# Reading an antibody interface against a HicB-like antitoxin

The starting design is an antibody Fv set against a HicB-like antitoxin domain, the target. All structures and outcomes here are computed predictions, untested by experiment.

Target: MAKYTIILEPNDPQEGYTIRVPALPGCVTYGRTKKEALARAKEAIEGFIEGLEKAGEPVPEEITPVEMDTVTV

Starting design: VH: EVQLLESGGGVVQPGGSLRLSCAASGFTKSNLASNWVRQAPGRGLEWVSAIFRSSGLTYYADSVKGRFTISRDNSKNTLYLQMNSLRAEDTAVYYCAKDKLKRYKGLVYFLMAYWGQGTLVTVSS VL: DIVMTQSPLSLPVTPGEPASISCRSSQSLLLLKGINLLDWYLQKPGQSPQLLIYLASKRASGVPDRFSGSGSGTDFTLKISRVEAEDVGVYYCMQNLEIRQTFGQGTRLEIK

A model of the two together, with the target as the first chain:
Amino acid sequence: MAKYTIILEPNDPQEGYTIRVPALPGCVTYGRTKKEALARAKEAIEGFIEGLEKAGEPVPEEITPVEMDTVTV
Amino acid sequence: EVQLLESGGGVVQPGGSLRLSCAASGFTKSNLASNWVRQAPGRGLEWVSAIFRSSGLTYYADSVKGRFTISRDNSKNTLYLQMNSLRAEDTAVYYCAKDKLKRYKGLVYFLMAYWGQGTLVTVSS
Amino acid sequence: DIVMTQSPLSLPVTPGEPASISCRSSQSLLLLKGINLLDWYLQKPGQSPQLLIYLASKRASGVPDRFSGSGSGTDFTLKISRVEAEDVGVYYCMQNLEIRQTFGQGTRLEIK
Repeated sequence: MAKYTIILEPNDPQEGYTIRVPALPGCVTYGRTKKEALARAKEAIEGFIEGLEKAGEPVPEEITPVEMDTVTV
Repeated sequence: EVQLLESGGGVVQPGGSLRLSCAASGFTKSNLASNWVRQAPGRGLEWVSAIFRSSGLTYYADSVKGRFTISRDNSKNTLYLQMNSLRAEDTAVYYCAKDKLKRYKGLVYFLMAYWGQGTLVTVSS
Repeated sequence: DIVMTQSPLSLPVTPGEPASISCRSSQSLLLLKGINLLDWYLQKPGQSPQLLIYLASKRASGVPDRFSGSGSGTDFTLKISRVEAEDVGVYYCMQNLEIRQTFGQGTRLEIK
């Protein structure tokens, strides 16, 4: 049972969210609401992992949580 | 080869209930979201309900919310639609449809790519 | 709820001639640059619906290249460059932005 950090990015000028998964580059999904986006993210991550397994590719794991921070410039 | 076969349609009086089934075969894993889509005689397509394979979250069209319940039995690879409080306007051919995931420019996109033959539900006195 | 409006609803076409079907959504279906969450389906007489175009412009597997989709935001078009007898049926656009998907009313393409 693996956990994957997601990033919800509000779409602009559209309503809704795009979801990126840092540990799974190329796994992007979306939703009109946060709730819909999170629901799609679970399905998309599992589908992406199944695709890697079917291709015989290693499945990246997220051993520790990704951190978010800011830097003033 | 992916195959979907609906069953459980029939004639029922207004206020009655029916349970539709959709048997799926040819899927390597049953990881696809599943949908019900209906078509009234001589009318267009109407999406009715979906259940996500992994989360089990369910979604309904407003026209059926509170009356219809989508469910699944993963051990039997079967999708169900429990229809209660049926009305004349629920008369339709009911299709099950399963999503296929496609990737395009990084987007994981959900498509209703697999469709059954449909089962007829008639609600009449 | 996103309303999908198609025109025309009936489209008689002479074989070999082009056809064009319009679809308009009540809300923008543009997700990202070049990505619009609109799919097209064809239902041939006596058959189940089949996926024709996805993401506004991508042909599904096995779909001939005489079919093309275009448009962005709220306005979308399906074109058939040369209509053939096998193209008869009802064409539906569908928004796939919301999980609660909605179809247009359908456009019946007929050979005149």

Numbering runs sequentially along each chain, not by an antibody scheme. The heavy-chain CDR-H3 loop forms backbone hydrogen bonds with a target strand at V28, while CDR-H1 and CDR-H2 meet an acidic helix carrying target E43, E46 and E50. The light-chain loops gather around target Y30, R32 and E36.

## 1. Heavy-chain L101I and light-chain L37K

Q: Assume these changes are introduced. Is binding predicted to drop?

A: Yes, it is predicted to drop. Heavy-chain L101 rests on target G47 and light-chain L37 on target Y30, but the variant has no reliable pose. A charged lysine may suit the aromatic ring less well than leucine does, though either change could be responsible.

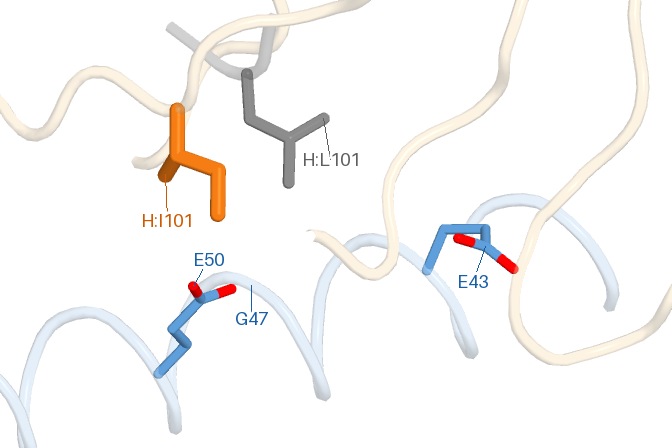
Heavy-chain L101I near target E43, G47 and E50, with the old side chain gray, the new one orange and target residues blue. Here and below, any dashes link polar atoms that lie close in one sampled model; some don't hold up in repeat predictions, and the text doesn't count them.

## 2. Heavy-chain G106R, L107F and F110L, and light-chain L97D

Q: How do these changes alter recognition of the target?

A: Predicted recognition worsens, and placement becomes uncertain. Originally, heavy-chain G106 and L107 lie along the target strand, heavy-chain F110 covers target R40 and E43, and light-chain L97 leans on target R32. Reshaping so much packing at once may outweigh any attraction between the new aspartate and that arginine.

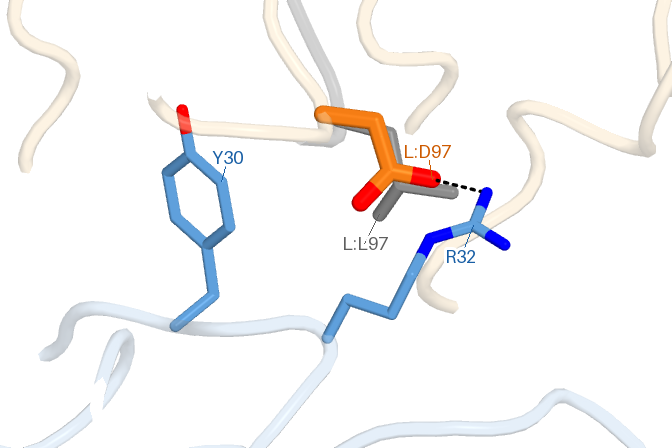
Light-chain L97D with target Y30 and R32.

## 3. Light-chain L31P and I99E

Q: Does this pair improve or worsen binding?

A: It greatly worsens predicted binding, leaving no dependable pose. Light-chain L31 normally touches target Y30, and light-chain I99 sits against target E36 with a backbone hydrogen bond. Glutamate there would plausibly repel E36, while proline could distort CDR-L1.

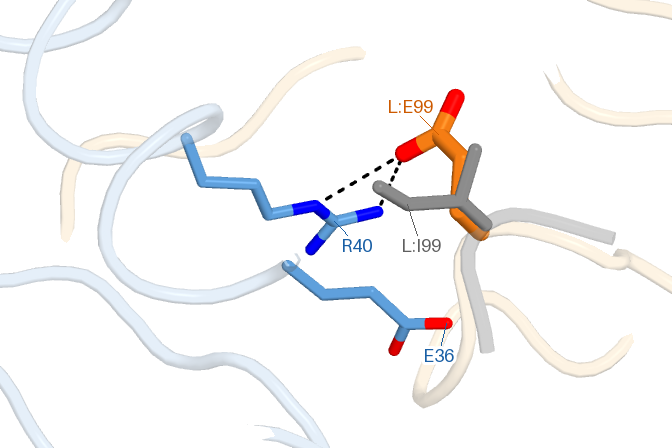
Light-chain I99E with target E36 and R40.

## 4. Heavy-chain L107E and V108P, and light-chain L31T and L37R

Q: What's the verdict on this set?

A: Very unfavourable, with much weaker predicted binding and no settled placement. Three of the changes put polar groups where leucines meet target Y30. Heavy-chain V108 hydrogen-bonds through its backbone to target V28, and proline lacks the amide hydrogen such pairing often needs. Any of these could contribute.

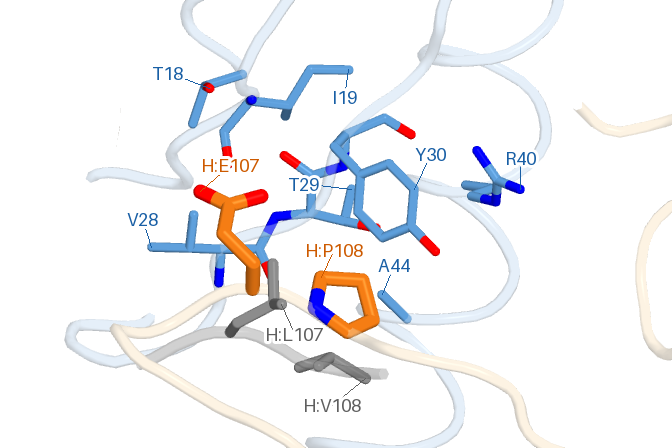
Heavy-chain V108P and L107E laid onto the earlier design's pose, near target V28, T29, Y30 and A44.

## 5. Heavy-chain R53Y, L57H and G106Y, and light-chain S28Y

Q: Is this variant predicted to be the better binder?

A: No, it is predicted to be comparable, and is not kept. Heavy-chain Y106 retains the backbone bond to target V28 and adds packing there. Heavy-chain Y53 turns a glancing contact with target E43 into a backbone hydrogen bond, but heavy-chain H57 loosens contact with target A39. Light-chain Y28 trades a hydrogen bond to target Q14 for packing. Gains and losses may cancel.

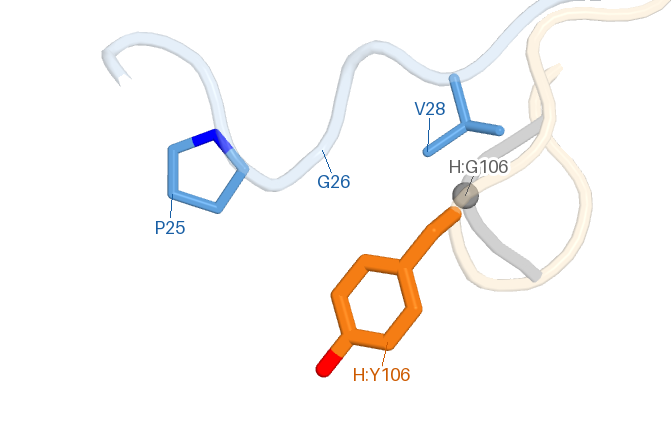
Heavy-chain G106Y with target P25, G26 and V28.

## 6. Light-chain L97Y and I99E

Q: Suppose both are introduced. Is binding predicted to drop?

A: Yes, it is predicted to drop sharply, with no trustworthy pose. Tyrosine adds bulk where light-chain L97 meets target R32 and R40. Light-chain I99E has now accompanied large losses with different partners, which strengthens the suspicion of repulsion from target E36 without proving it.

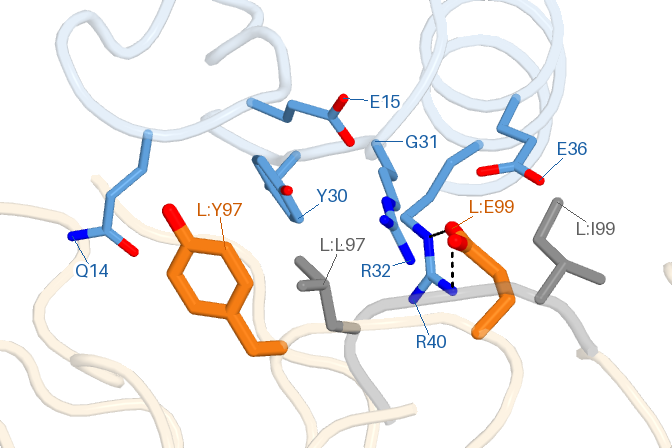
Light-chain L97Y and I99E near target Y30, R32, E36 and R40.

## 7. Heavy-chain Y59F and F110V

Q: How does this pair affect recognition?

A: Predicted recognition worsens, and the binder's position is unresolved. Heavy-chain Y59 only grazes target A39, whereas heavy-chain F110 lies across target R40 and E43. Valine, like leucine earlier, may be too small to replace that ring, although neither is tried alone.

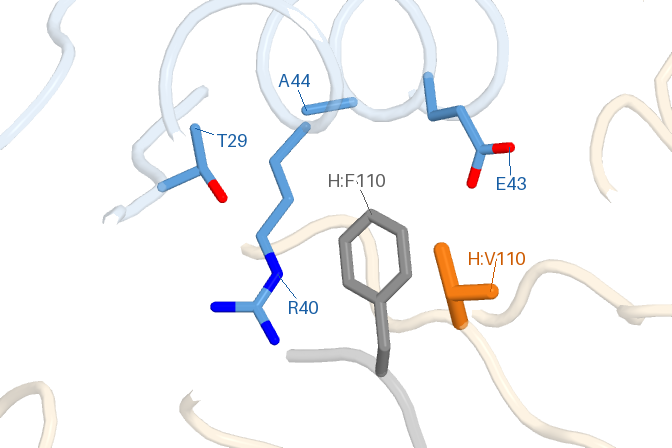
Heavy-chain F110V with target T29, R40, E43 and A44.

## 8. Heavy-chain R103D and V108T

Q: Do these changes help or hurt binding?

A: Neither; the prediction looks neutral, so they are not carried forward. Heavy-chain D103 gives up the arginine's contact with target F48. Heavy-chain T108, shaped like valine, keeps the backbone bond to target V28 but loses packing on target C27 and A44. Heavy-chain G106 also loses its strand bond, while new contact between heavy-chain F110 and target Y30 may partly compensate.

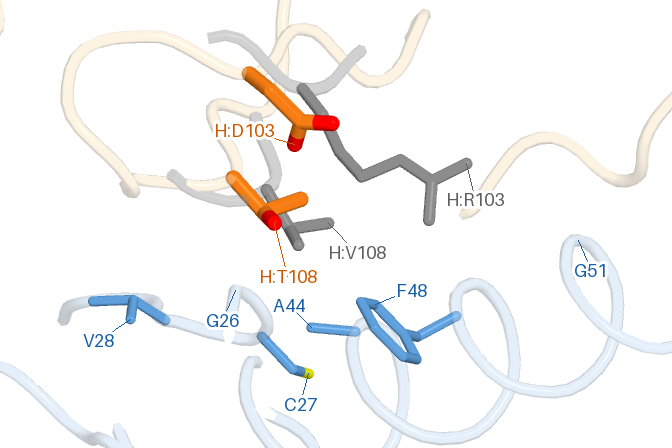
Heavy-chain V108T and R103D near target C27, V28, A44 and F48.

## 9. Heavy-chain R53I and L107P

Q: What's the verdict here?

A: Unfavourable, with weaker predicted binding and an uncertain pose. Heavy-chain R53 has little contact to lose, but heavy-chain L107 runs along target V28, T29 and Y30. Proline could bend the loop between its strand-pairing neighbours, making it the likelier cause.

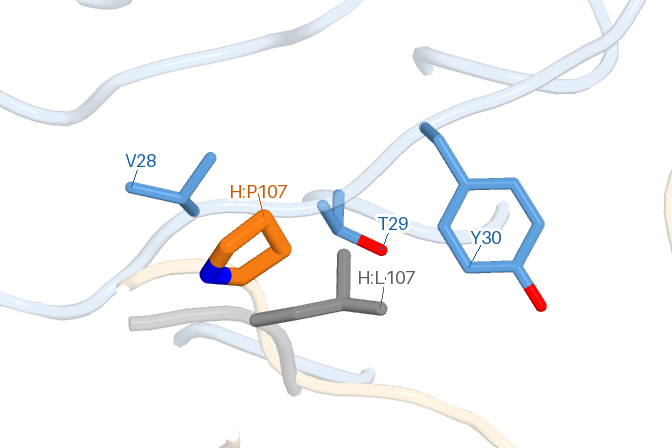
Heavy-chain L107P with target V28, T29 and Y30.

## 10. Heavy-chain R53N and V108D

Q: Is this variant predicted to bind better?

A: No, it is predicted to be worse, and no clear pose emerges. Heavy-chain R53 only brushes target E43, while heavy-chain V108 tucks against target C27 and A44. That nonpolar spot appears to tolerate neutral threonine, but burying aspartate's charge would probably cost more.

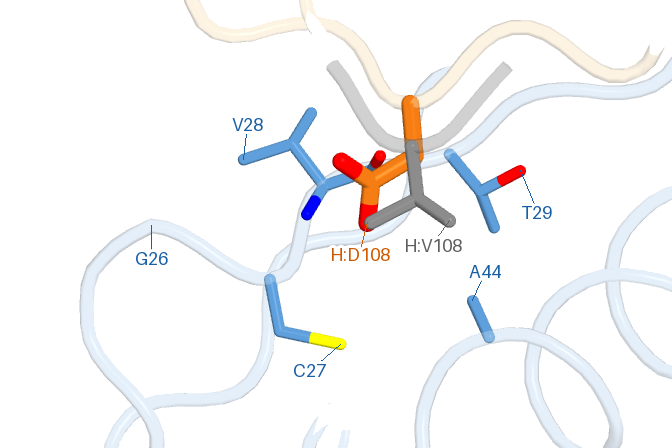
Heavy-chain V108D near target C27, V28 and A44.

## 11. Heavy-chain K29S and L32R

Q: Assume both are made. Is binding predicted to fall?

A: No, it is predicted to rise, and this becomes the best design so far. Heavy-chain L32 has no stable target contact, but arginine there lies along target E43, E46 and G47. It forms salt bridges with target E43 and E50 and hydrogen-bonds to the E43 backbone. This seems to outweigh what heavy-chain S29 surrenders: the lysine's salt bridge to target E53 and most of its contact with E50.

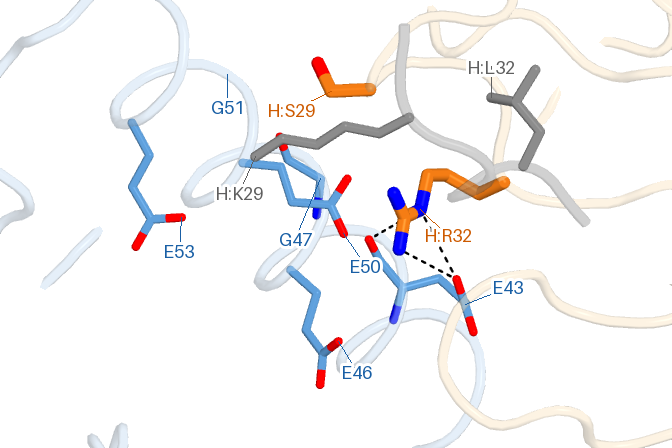
Heavy-chain L32R and K29S near target E43, E46, G47, E50 and E53.

## 12. Heavy-chain R32Y and F52H, and light-chain L37K and L97F

Q: How do these changes alter recognition?

A: Predicted recognition worsens greatly, and the variant cannot be placed reliably. Tyrosine cannot make the salt bridges of heavy-chain R32, and histidine is more polar than heavy-chain F52, which lies on target A39 and E43. The light-chain changes alter side chains touching target Y30 and R32, so the blame cannot be apportioned.

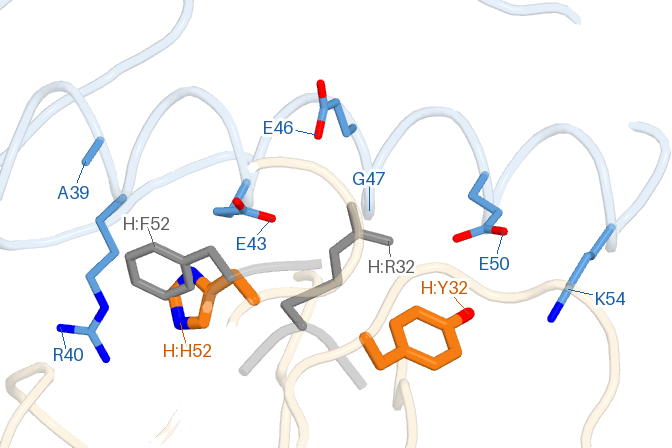
Heavy-chain R32Y and F52H near target A39, E43, E46 and E50.

## 13. Heavy-chain K102V and light-chain L32P

Q: Does this pair improve or worsen binding?

A: It improves predicted binding, and both changes join the best design so far. Light-chain L32 skims target N11 and T18, whereas proline settles against N11. Heavy-chain position 102 has no lasting target contact before or after. Elsewhere, hydrogen bonds appear from heavy-chain S30 to target E50 and from the heavy-chain F110 backbone to target Y30, so altered loop shapes may contribute.

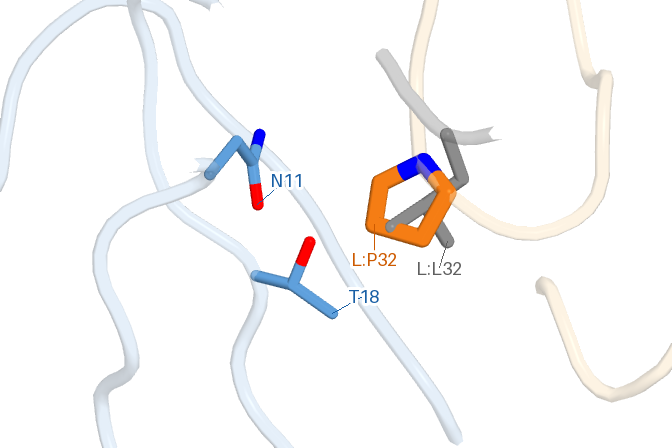
Light-chain L32P with target N11 and T18.

## 14. Heavy-chain S54V and light-chain I99A

Q: What's the verdict on these two?

A: Strongly unfavourable, with far weaker predicted binding. Heavy-chain V54 packs against target K42, E43 and E46, but cannot make serine's side-chain hydrogen bonds to the glutamates. Heavy-chain R32 also loses its salt bridge to target E43. Light-chain A99 keeps its contacts with target E36, though with a smaller side chain. The lost polar bonds are a plausible cause, but the changes are not separated.

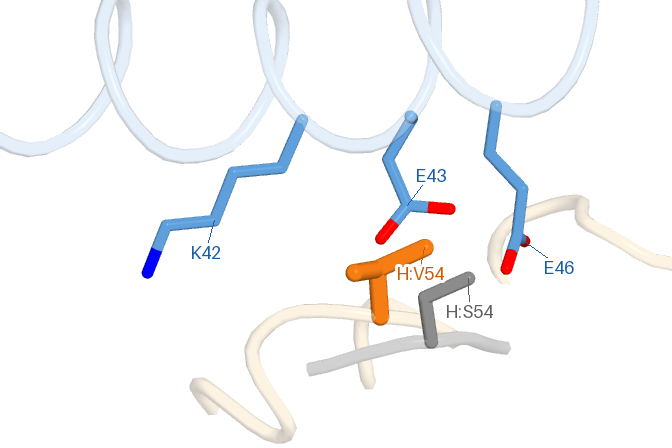
Heavy-chain S54V with target K42, E43 and E46.

## 15. Heavy-chain V108I, and light-chain L31I, L97I and R100K

Q: Is this variant predicted to be the better binder?

A: Yes, it is predicted to be better, and all four changes are kept. Heavy-chain I108 preserves the bond to target V28 and the packing on target C27 and A44. Light-chain I31 stays on target Y30, which light-chain I97 now reaches while keeping its contacts with target R32 and R40. Light-chain position 100 still has no stable target contact. Heavy-chain L107 and Y109 let go of Y30, so the gain may reflect a better overall fit, with no single change clearly responsible.

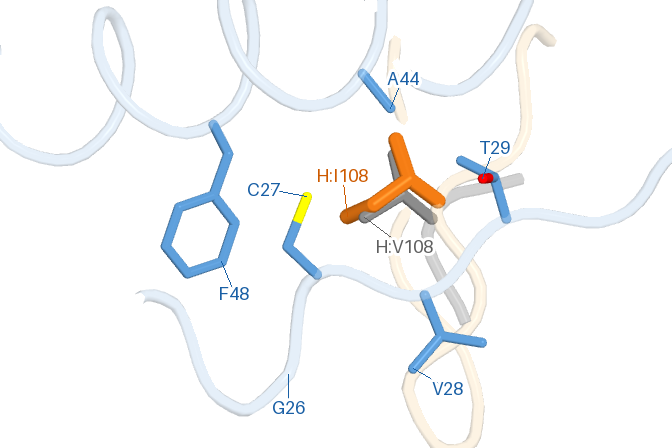
Heavy-chain V108I near target C27, V28, A44 and F48.

## What this target wants

The best design overall comes from variant 15, with a confidently modelled interface and far better predicted binding than the start. It carries heavy-chain K29S, L32R, K102V and V108I, and light-chain L31I, L32P, L97I and R100K.

Final design: VH: EVQLLESGGGVVQPGGSLRLSCAASGFTSSNRASNWVRQAPGRGLEWVSAIFRSSGLTYYADSVKGRFTISRDNSKNTLYLQMNSLRAEDTAVYYCAKDKLVRYKGLIYFLMAYWGQGTLVTVSS VL: DIVMTQSPLSLPVTPGEPASISCRSSQSLLIPKGINLLDWYLQKPGQSPQLLIYLASKRASGVPDRFSGSGSGTDFTLKISRVEAEDVGVYYCMQNIEIKQTFGQGTRLEIK

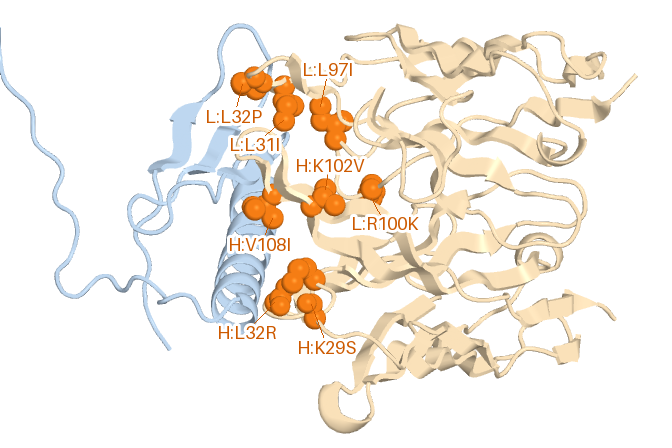
The final complex, with the target pale blue, the binder pale orange and side chains that differ from the start as orange spheres.

Every variant combines changes, so lessons about single positions are inferences. Along the acidic helix, the predictions favor positive charge and hydrogen-bond donors: heavy-chain R32, which ends up forming salt bridges with target E43 and E46, supported by heavy-chain S30 and S54. Aromatic heavy-chain F52 and F110 supply the packing alongside.

At the target strand, they favor an intact backbone pairing with V28, leucine at heavy-chain 107 and a branched, uncharged side chain at heavy-chain 108, with isoleucine in the best design. Around target Y30, R32 and E36, they favor leucine or isoleucine at light-chain 31, 37, 97 and 99. Proline appears to suit light-chain 32.

The predictions argue against proline or acidic residues at heavy-chain 107 and 108, shrinking heavy-chain F110, and removing the heavy-chain S54 hydroxyl. They also disfavor positive charge at light-chain 37 and glutamate at light-chain 99, beside target E36.